# Designing a minibinder for a CCHC-type domain-containing protein

The target is a CCHC-type domain-containing protein from Galerina marginata.

Target sequence: MYGSAPTDLLHLDGPVRLVRNSKSSTTSTAYFNIWGSKSGYRARSLIGRTFMLGPNVLTIKESNRQAGVPQCQRCWKWGHVIQACKAQALRCPLCSGPHAEEQHRDHAACCKGSLKSNPPIPATPAGEPCPHHHKCSNCKKEHSATSKCMFWGLRFDRPAIEALYKKVRERVVVRRPSTPSNPSALA

Starting binder sequence: QSLPHVAIFVDRLNKKPKDGIYRYRLRMYMFDKNGNLLAAGSIDWEVPDDGDDDDDLGLYSVSVTVPNP

Co-folded model of the target and the binder:
């Protein structure tokens, strides 16, 4: 499904992100992600350790949620945190429907069933995960919005994320845009 | 190539250990804008097996403060 780390390695996931601590500072902070054991034990074994880089002693520290481009946990778009979400409705990460993931079974056509269909469509049994095709609200392909898809692969590259949205948006027919139509004259 | 100012590598040094001890190495390299190596460092460490499957991986975020390149 997703590109995982080689099974025999604890390794870096994504590029190192170097951030100057302030304009006057003589130091920067390098942020990076590592794949480690699921419990976090192996990753925590690195934290607190020191090593020499030239004449400097460096200490490895745990980073709080410092990632690349955030994915909103309300609408699942990449580019903003949930607190900044301006979407009209929340979105199910499984099907893109206007309901919470916890309500997917009760509201999604695939899982709520339909006794009036021919043949009848049974509901997904209580407590079972959705076995049907999912739909990503970002790329519109058959996976959940939480999947490690093309957007995940670009999560450290905000311009690339924005370019990918432009590409996806250009495939969508906009019936009545409220924006000026001046750029359409150049197509 | 467009070279990063900092490159970091983490490797496991031993095969699936029978003793239940994993040995890792972190390497760090700093480069100038022209790709010349400014500094390098490394650390090796050992970790007892905590019972996790190697295939059962999680993602963790870490940081290190470095001198400006």
């Amino acid at each position: 499904m997703y590109g995982s780390a080689p099974t025999d390695l604890l390794h870096l996931d994504g590029p190192v992100r170097l951030v100057r601590n302030s304009k006057s500072s003589t130091t920067s902070t390098a942020y990076f992600n590592i794949w480690g054991s699921k419990s976090g034990y192996r990753a925590r074994s690195l934290i607190g350790r020191t090593f020499m880089l030239g004449p400097n002693v460096l200490t490895i520290k745990e980073s709080n949620r410092q990632a690349g481009v955030p994915q909103c946990q309300r609408c699942w778009k990449w580019g903003h945190v949930i607190q900044a979400c301006k979407a009209q409705a929340l979105r199910c990460p499984l099907c893109s429907g206007p309901h919470a993931e916890e309500q997917h079974r009760d509201h999604a056509a695939c899982c709520k069933g339909s006794l009036k269909s021919n043949p009848p469509i049974p509901a997904t049994p209580a407590g079972e995960p959705c076995p049907h095709h999912h739909k990503c609200s970002n790329c519109k392909k058959e996976h959940s919005a939480t999947s490690k898809c093309m957007f995940w692969g670009l999560r450290f590259d905000r311009p690339a994320i924005e370019a990918l949205y432009k590409k996806v948006r250009e495939r969508v027919v906009v019936r009545r845009p409220s924006t000026p139509s001046n750029p359409s004259a150049l197509a | 190539q467009s070279l990063p100012h900092v490159a970091i590598f983490v490797d496991r040094l031993n095969k699936k250990p029978k003793d239940g001890i994993y040995r890792y190495r972190l390497r760090m390299y700093m480069f100038d804008k022209n790709g010349n190596l400014l500094a390098a460092g490394s650390i090796d460490w050992e970790v007892p097996d905590d019972g996790d499957d190697d295939d059962d991986l999680g993602l963790y975020s870490v940081s290190v403060t470095v001198p400006n390149p």

All structures and effects described here come from computational prediction and may not reflect real binding.

## The binder's fourth strand and nearby positions

How does Gly58→Ile/Tyr60→Asp affect recognition of the target? Both fourth-strand residues pair with target backbone, and Tyr60 also hydrogen-bonds to the target's loop at Ser37, Lys38 and Gly40.

Prediction: Recognition looks essentially the same, so the starting binder remains the best design so far. Ile58 meets target Lys38, while Asp60 loses the loop bonds. Backbone pairing survives, which may explain the tolerance.

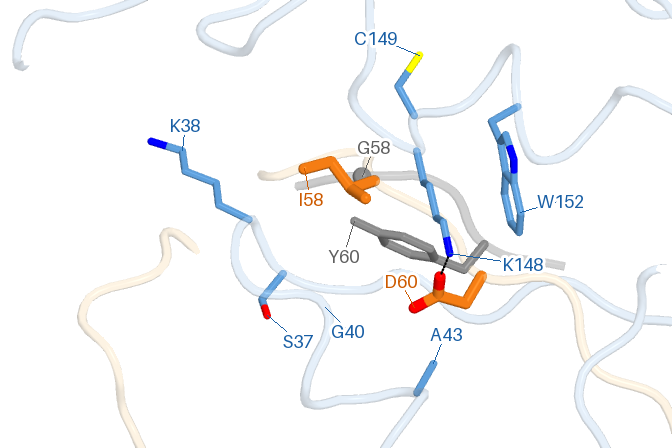
Gly58→Ile/Tyr60→Asp near target Ser37, Lys38 and Ala43, with old side chains gray, new ones orange and target residues blue. Throughout, dashed lines are the polar contacts of just the one model drawn; only those that persist from model to model count as bonds in the text.

Is Asp11→Thr/Tyr22→Leu/Tyr60→Phe deleterious to binding? Asp11 has no lasting contact, Tyr22 rests on target Arg42, and Tyr60 bonds to the target loop.

Prediction: No, it is neutral. Thr11 grazes the target and Leu22 loses contact. Phe60 packs against target Ala43, Arg44, Ile47 and Glu62, suggesting that the hydroxyl is dispensable.

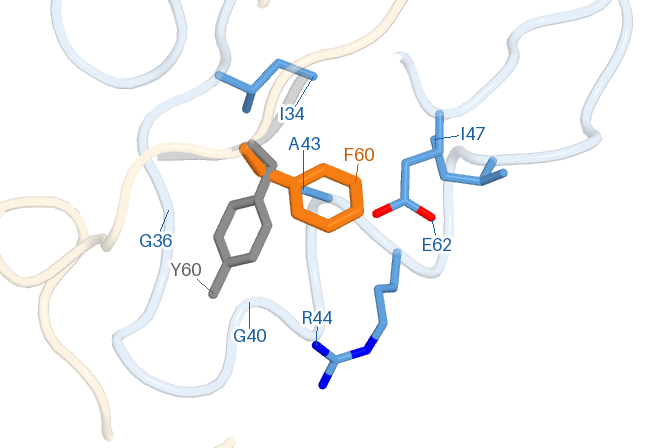
Tyr60→Phe beside target Ala43, Arg44, Ile47 and Glu62.

Say we engineer Val6→Leu/Asp56→Gln/Leu59→His into the binder. Gain, loss or no real change? Val6 touches target Val16 and Leu18, loop residue Asp56 forms a salt bridge with target Lys38, and Leu59 lies against target Asp13, Asn33, Trp35 and Trp152.

Prediction: No real change. Leu6 keeps only the Leu18 contact and Gln56 loses the bridge. His59 hydrogen-bonds to target Asp13, perhaps compensating.

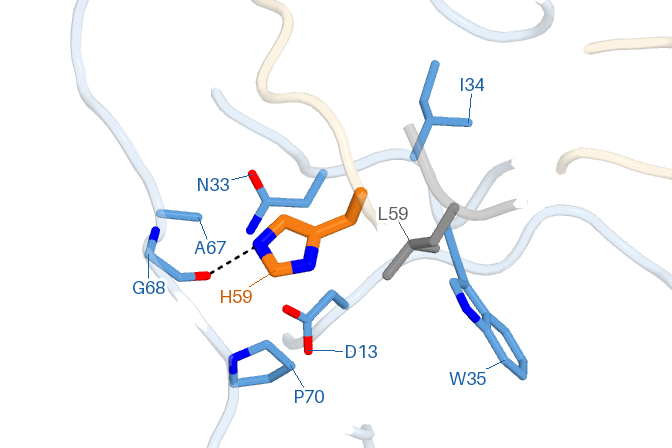
Leu59→His among target Asp13, Asn33 and Trp35.

Can Tyr22→Glu/Asp54→Trp/Asn68→Gln be regarded as beneficial? Tyr22 contacts target Arg42, Asp54 brushes target Thr7, and Asn68, in the binder's tail, bonds to target Ser25, Thr26 and Ser28.

Prediction: No, it is inconsequential. Glu22 forms no salt bridge and Trp54 finds no stable partner. The longer Gln68 reaches target Arg20 but loses Ser28, apparently an even trade.

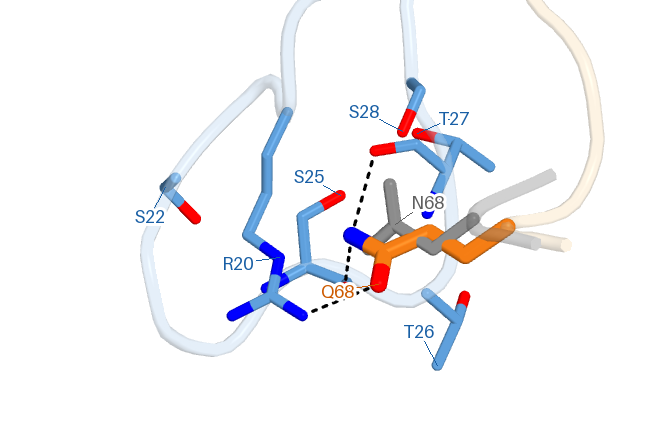
Asn68→Gln near target Arg20, Thr26 and Ser28.

How would binding shift with Asp11→Leu/Met30→Leu? Asp11, in the first strand, has no regular partner, and Met30, in the second, skims target Leu53.

Prediction: It would probably not shift. Leu11 meets target Pro6 and Leu9, and Leu30 meets target Leu53. Binder Leu26 loses hydrophobic contacts, possibly offsetting these gains.

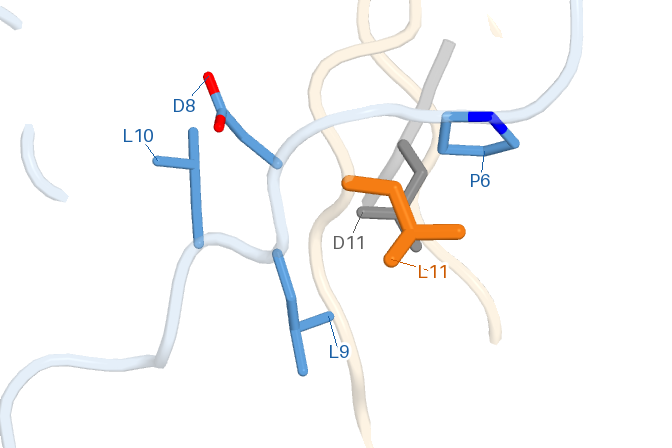
Asp11→Leu beside target Pro6 and Leu9.

## The sheet face and the loop before the fourth strand

What does Ile8→Phe/Thr65→Tyr do to recognition? Ile8 sits against target Leu12, Val16 and Phe32, and Thr65 against target Thr27.

Prediction: Recognition suffers. Phe8 adds target Ala30 and Tyr65 moves to target Thr29, while binder Leu26 loses target Phe32 and Phe51. Extra bulk may disturb the hydrophobic packing, though neither substitution is tested alone.

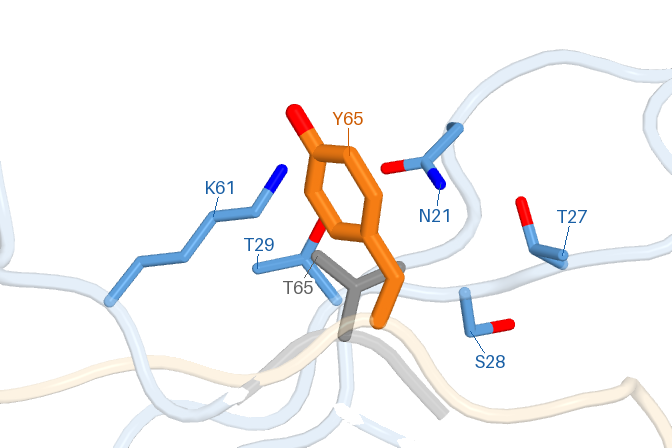
Thr65→Tyr near target Thr27 and Thr29.

Does Tyr22→Phe/Asp56→Val/Pro69→Met harm binding? Tyr22 touches target Arg42, Asp56 pairs with target Lys38, and terminal Pro69 has no consistent contact.

Prediction: No, it is neutral, although the binder shifts position. Phe22 and Met69 make no lasting contacts. Val56 loses the salt bridge but bonds to the backbone of target Gly36, suggesting an adaptable loop.

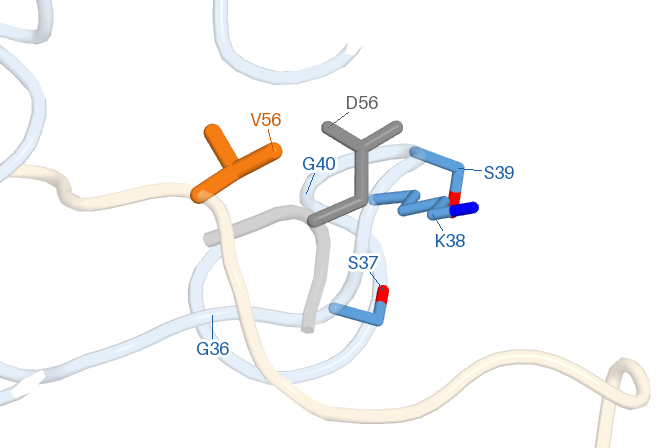
Asp56→Val beside target Gly36, Ser37 and Lys38.

Suppose the binder carries Ser42→Thr/Leu59→Arg. Gain, loss or neither? Binder Ser42 grazes target Phe51 and Met52, while Leu59 contacts target Asp13, Asn33, Trp35 and Trp152.

Prediction: No real change. Thr42 stays marginal. Arg59 keeps Asn33 and Trp35 without bridging to Asp13, so its charge seems to add little.

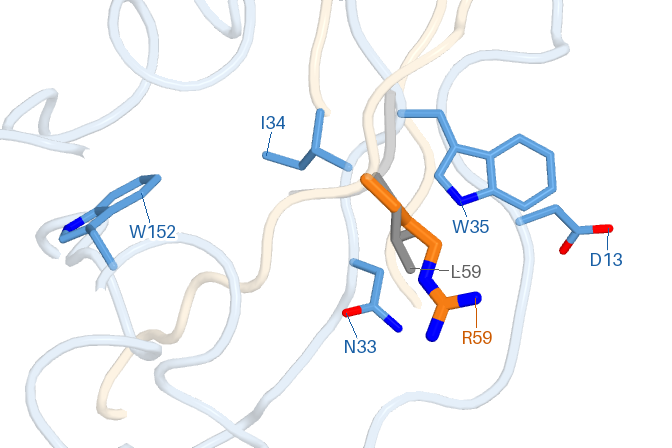
Leu59→Arg near target Asp13, Asn33 and Trp35.

Is Val6→Met/Leu59→Ile beneficial for engagement? Val6 lies on target Val16 and Leu18, and Leu59's partners include target Trp35 and Trp152.

Prediction: No, it makes little difference. Met6 exchanges Val16 for target Ala30, and Ile59 exchanges the tryptophans for target Pro70 and a backbone bond to target Gly68. These look like equivalent trades.

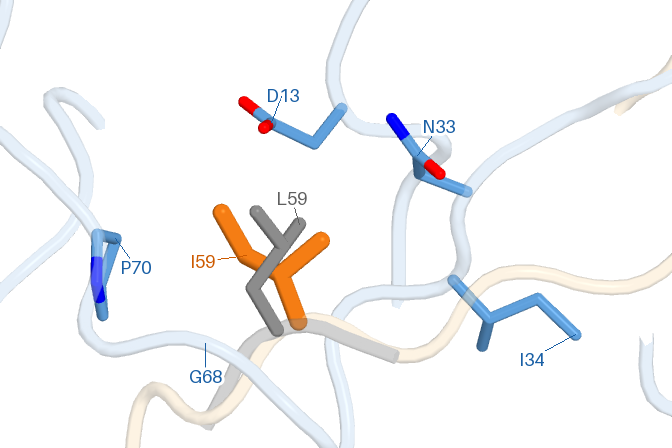
Leu59→Ile near target Asn33, Gly68 and Pro70.

How would binding respond to Tyr24→Phe/Asp56→Trp/Gly58→Asn? Tyr24, in the second strand, touches target Leu10, Asp56 bridges to target Lys38, and Gly58 pairs with target Gly36.

Prediction: It would probably strengthen, and this mutant becomes the best design so far. Phe24 contacts both target Leu9 and Leu10, Trp56 loses the bridge, and Asn58 adds bonds to the backbone of target Ser37 and Lys38. A plain aromatic ring plausibly suits the leucines, but the credit cannot be divided.

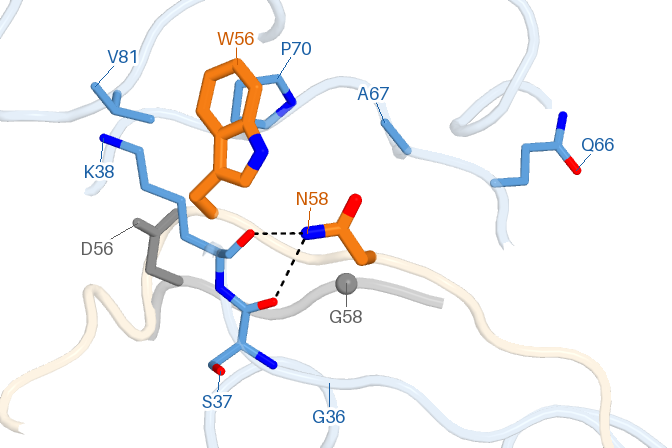
Asp56→Trp/Gly58→Asn beside target Gly36, Ser37 and Lys38.

How is recognition affected by Met30→Gln/Asn58→Gly in this new background? Met30 now rests on target Leu53, and Asn58 bonds to the target backbone from Gly36 to Lys38.

Prediction: Recognition looks essentially unchanged. Gln30 keeps Leu53, and Gly58 pairs with Gly36 and Ser37. The asparagine side chain therefore seems inessential.

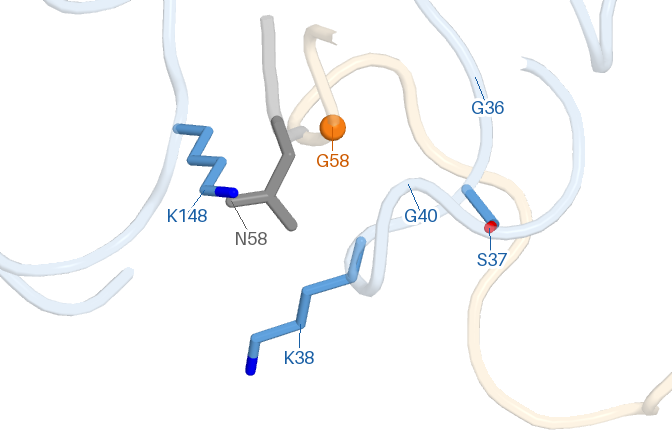
Asn58→Gly near target Gly36, Ser37 and Lys38.

## The paired strands and the target's helix

Is Val47→His/Tyr60→Leu/Val64→Ser deleterious? Val47 touches target Tyr41, Tyr60 now hydrogen-bonds to target Arg44, and Val64 nestles against target Phe32, Leu58 and Ile60.

Prediction: Yes, it is deleterious. His47 adds target Arg42 and Leu60 packs on the helix without the Arg44 bond. Ser64 bonds to target backbone but gives up the hydrophobic packing. Since position 60 tolerates other substitutions, that loss is a plausible cause.

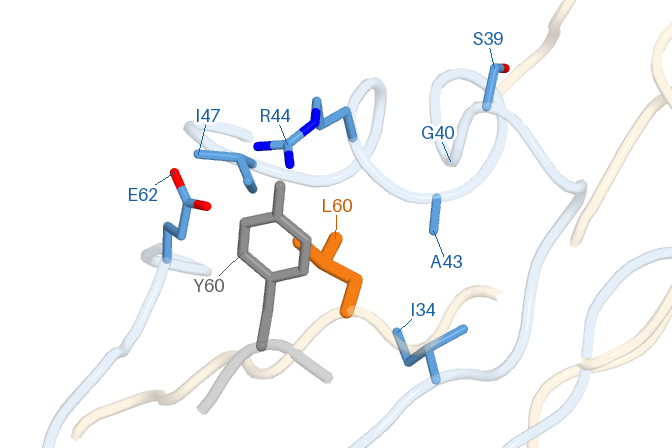
Tyr60→Leu beside target Ala43, Arg44 and Ile47.

Say we introduce Ile43→Met/Val66→Ala. Gain, loss or no real change? Ile43, in the third strand, lies on target Arg49 and Phe51, and Val66 pairs with target Ser28.

Prediction: No real change. Met43 retains both partners, while Ala66 keeps the backbone pairing and touches target Leu58. Preserving those interactions appears sufficient.

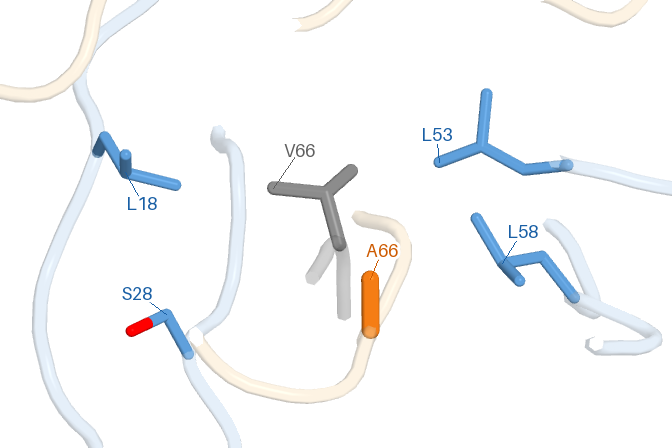
Val66→Ala near target Ser28 and Leu58.

Can Leu3→Met/Val6→Phe be considered beneficial? Leu3, near the binder's N-terminus, has no persistent contact, and Val6 meets target Val16 and Leu18.

Prediction: No, it is detrimental. Met3 reaches target Leu18 and Arg20, and Phe6 keeps the valine's partners. The contacts offer no clear explanation, though a rigid ring may fit less well than leucine or methionine.

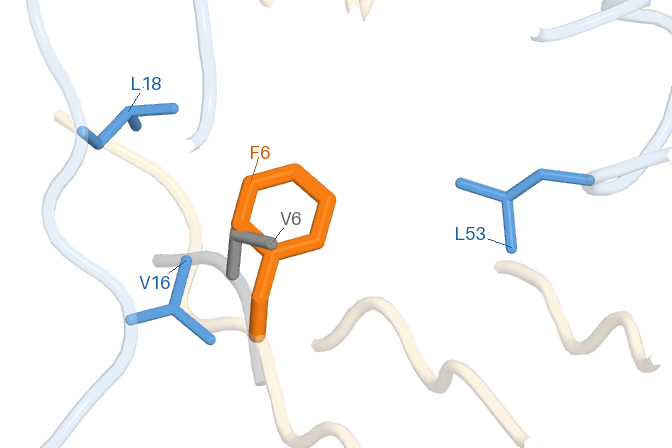
Val6→Phe beside target Val16 and Leu18.

How would binding shift with the loop substitutions Asp54→Glu/Leu57→Pro? In this background Asp54 bridges to target Arg42, and Leu57 pairs with the backbone of target Gly68.

Prediction: It would probably not shift. Glu54 moves to target Leu9 and Trp35, and Pro57, lacking a backbone NH, makes only glancing contacts. Neither original interaction seems essential.

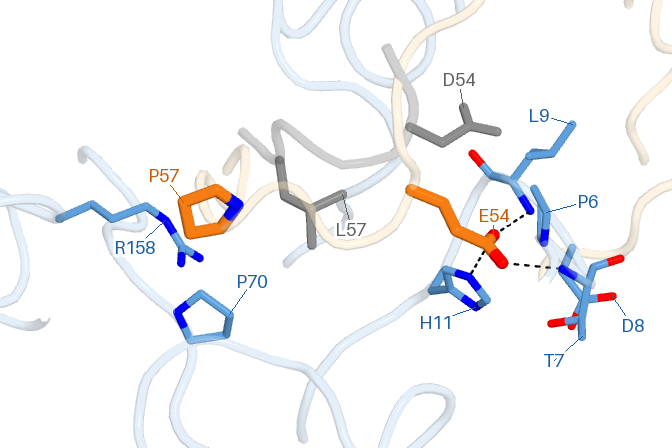
Asp54→Glu/Leu57→Pro with target Leu9, Pro70 and Arg158.

What effect does Asp52→Gly/Trp56→Glu/Leu59→Ser have on recognition? Asp52 hydrogen-bonds to target Ser37 and Ser39, Trp56 brushes target Gly36, and Leu59's partners include target Asp13, Asn33 and Trp35.

Prediction: Recognition looks much the same. Gly52 loses contact, Glu56 only grazes the target, and Ser59 hydrogen-bonds to Asp13. This polar region again appears forgiving.

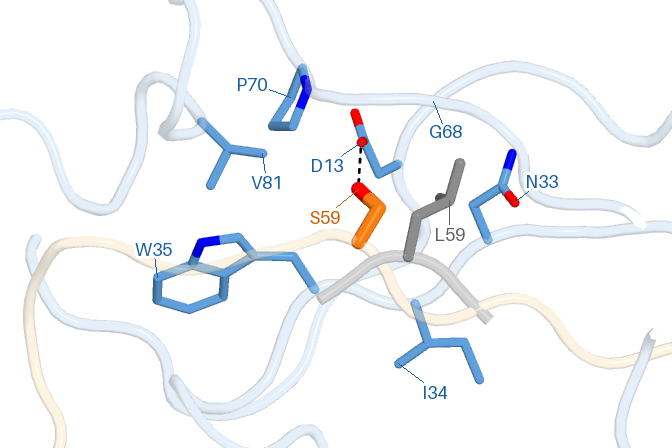
Leu59→Ser near target Asp13, Asn33 and Trp35.

Does Trp56→Glu/Val62→Phe impair binding? Trp56 skims target Gly36. Val62 pairs with the backbone of target Phe32, and its side chain sits among target Phe32, Ile34, Ile47 and Ile60.

Prediction: No, it is highly advantageous, and this mutant becomes the best design so far, retaining Phe24 and Asn58. Glu56 forms a salt bridge with target Lys38, and Phe62 extends to target Ala43 and Leu46. Glu56 also appears in the preceding neutral mutant, so better filling of the hydrophobic pocket is the likelier cause, although the two may cooperate.

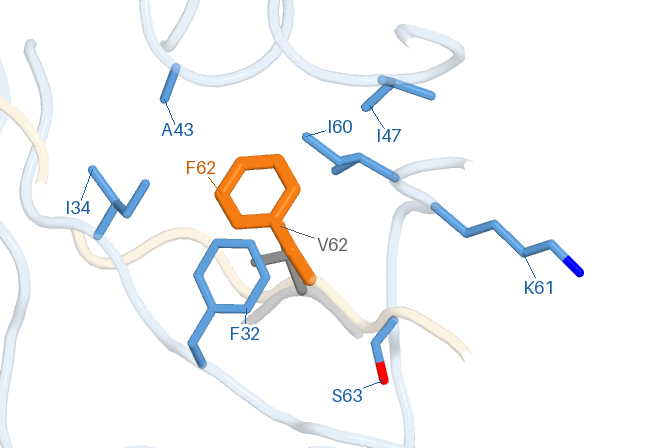
Val62→Phe among target Phe32, Ile34, Ala43, Ile47 and Ile60.

Suppose we add Tyr22→Lys/Trp45→Leu/Val64→Ile. Gain, loss or no real change? Tyr22 rests on target Arg42, Trp45 hydrogen-bonds to target Ser45 and touches target Leu46 and Arg49, and Val64 contacts target Leu58 and Ile60.

Prediction: A large loss. Lys22 bridges to target Asp8 but sits near the like-charged Arg42, Leu45 retains only Leu46, and Ile64 adds target Phe32. Charge repulsion, lost tryptophan contacts or crowding beside binder Phe62 could each contribute.

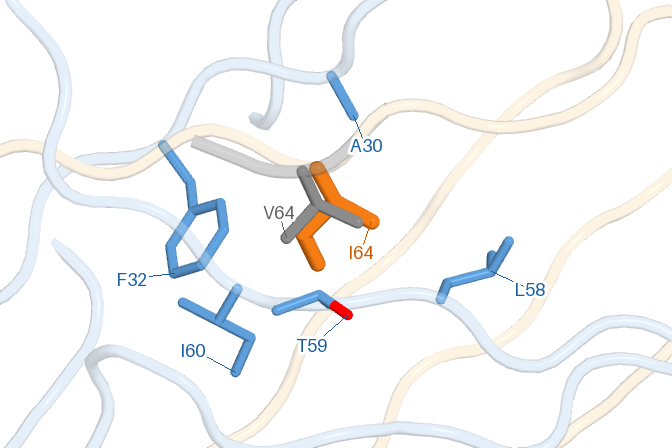
Val64→Ile beside target Phe32, Leu58 and Ile60.

## What this target wants from a binder

The best design overall carries Tyr24→Phe/Asp56→Glu/Gly58→Asn/Val62→Phe and is predicted to bind far better than the starting binder.

Final sequence: QSLPHVAIFVDRLNKKPKDGIYRFRLRMYMFDKNGNLLAAGSIDWEVPDDGDDDDELNLYSFSVTVPNP

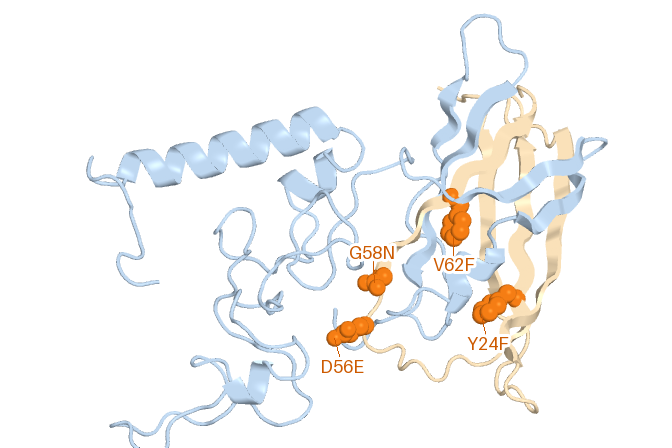
The final complex, with the target pale blue, the binder pale orange and side chains that differ from the start as orange spheres.

The predictions favor a binder strand, spanning positions 58 to 66, that pairs its backbone with the target from Gly36 to Ser28. They favor phenylalanine at binder position 62, in the pocket between that target strand and the helix, with valine at 64 beside it.

On the binder's other strands, the favored design has aliphatic residues at 6 and 8, phenylalanine at 24 against target Leu9 and Leu10, and tryptophan at 45 against the helix. Binder Leu26 and Met28, never varied, cover target Phe51. Glu56 and Asn58 complement the target's loop at Lys38, but positions 56 to 60 accept varied side chains.

The predictions caution against aromatic rings at binder positions 6, 8 and 65, serine or isoleucine at 64, lysine at 22 and a smaller residue at 45. Each warning comes from a mutant with several substitutions, so individual blame remains uncertain.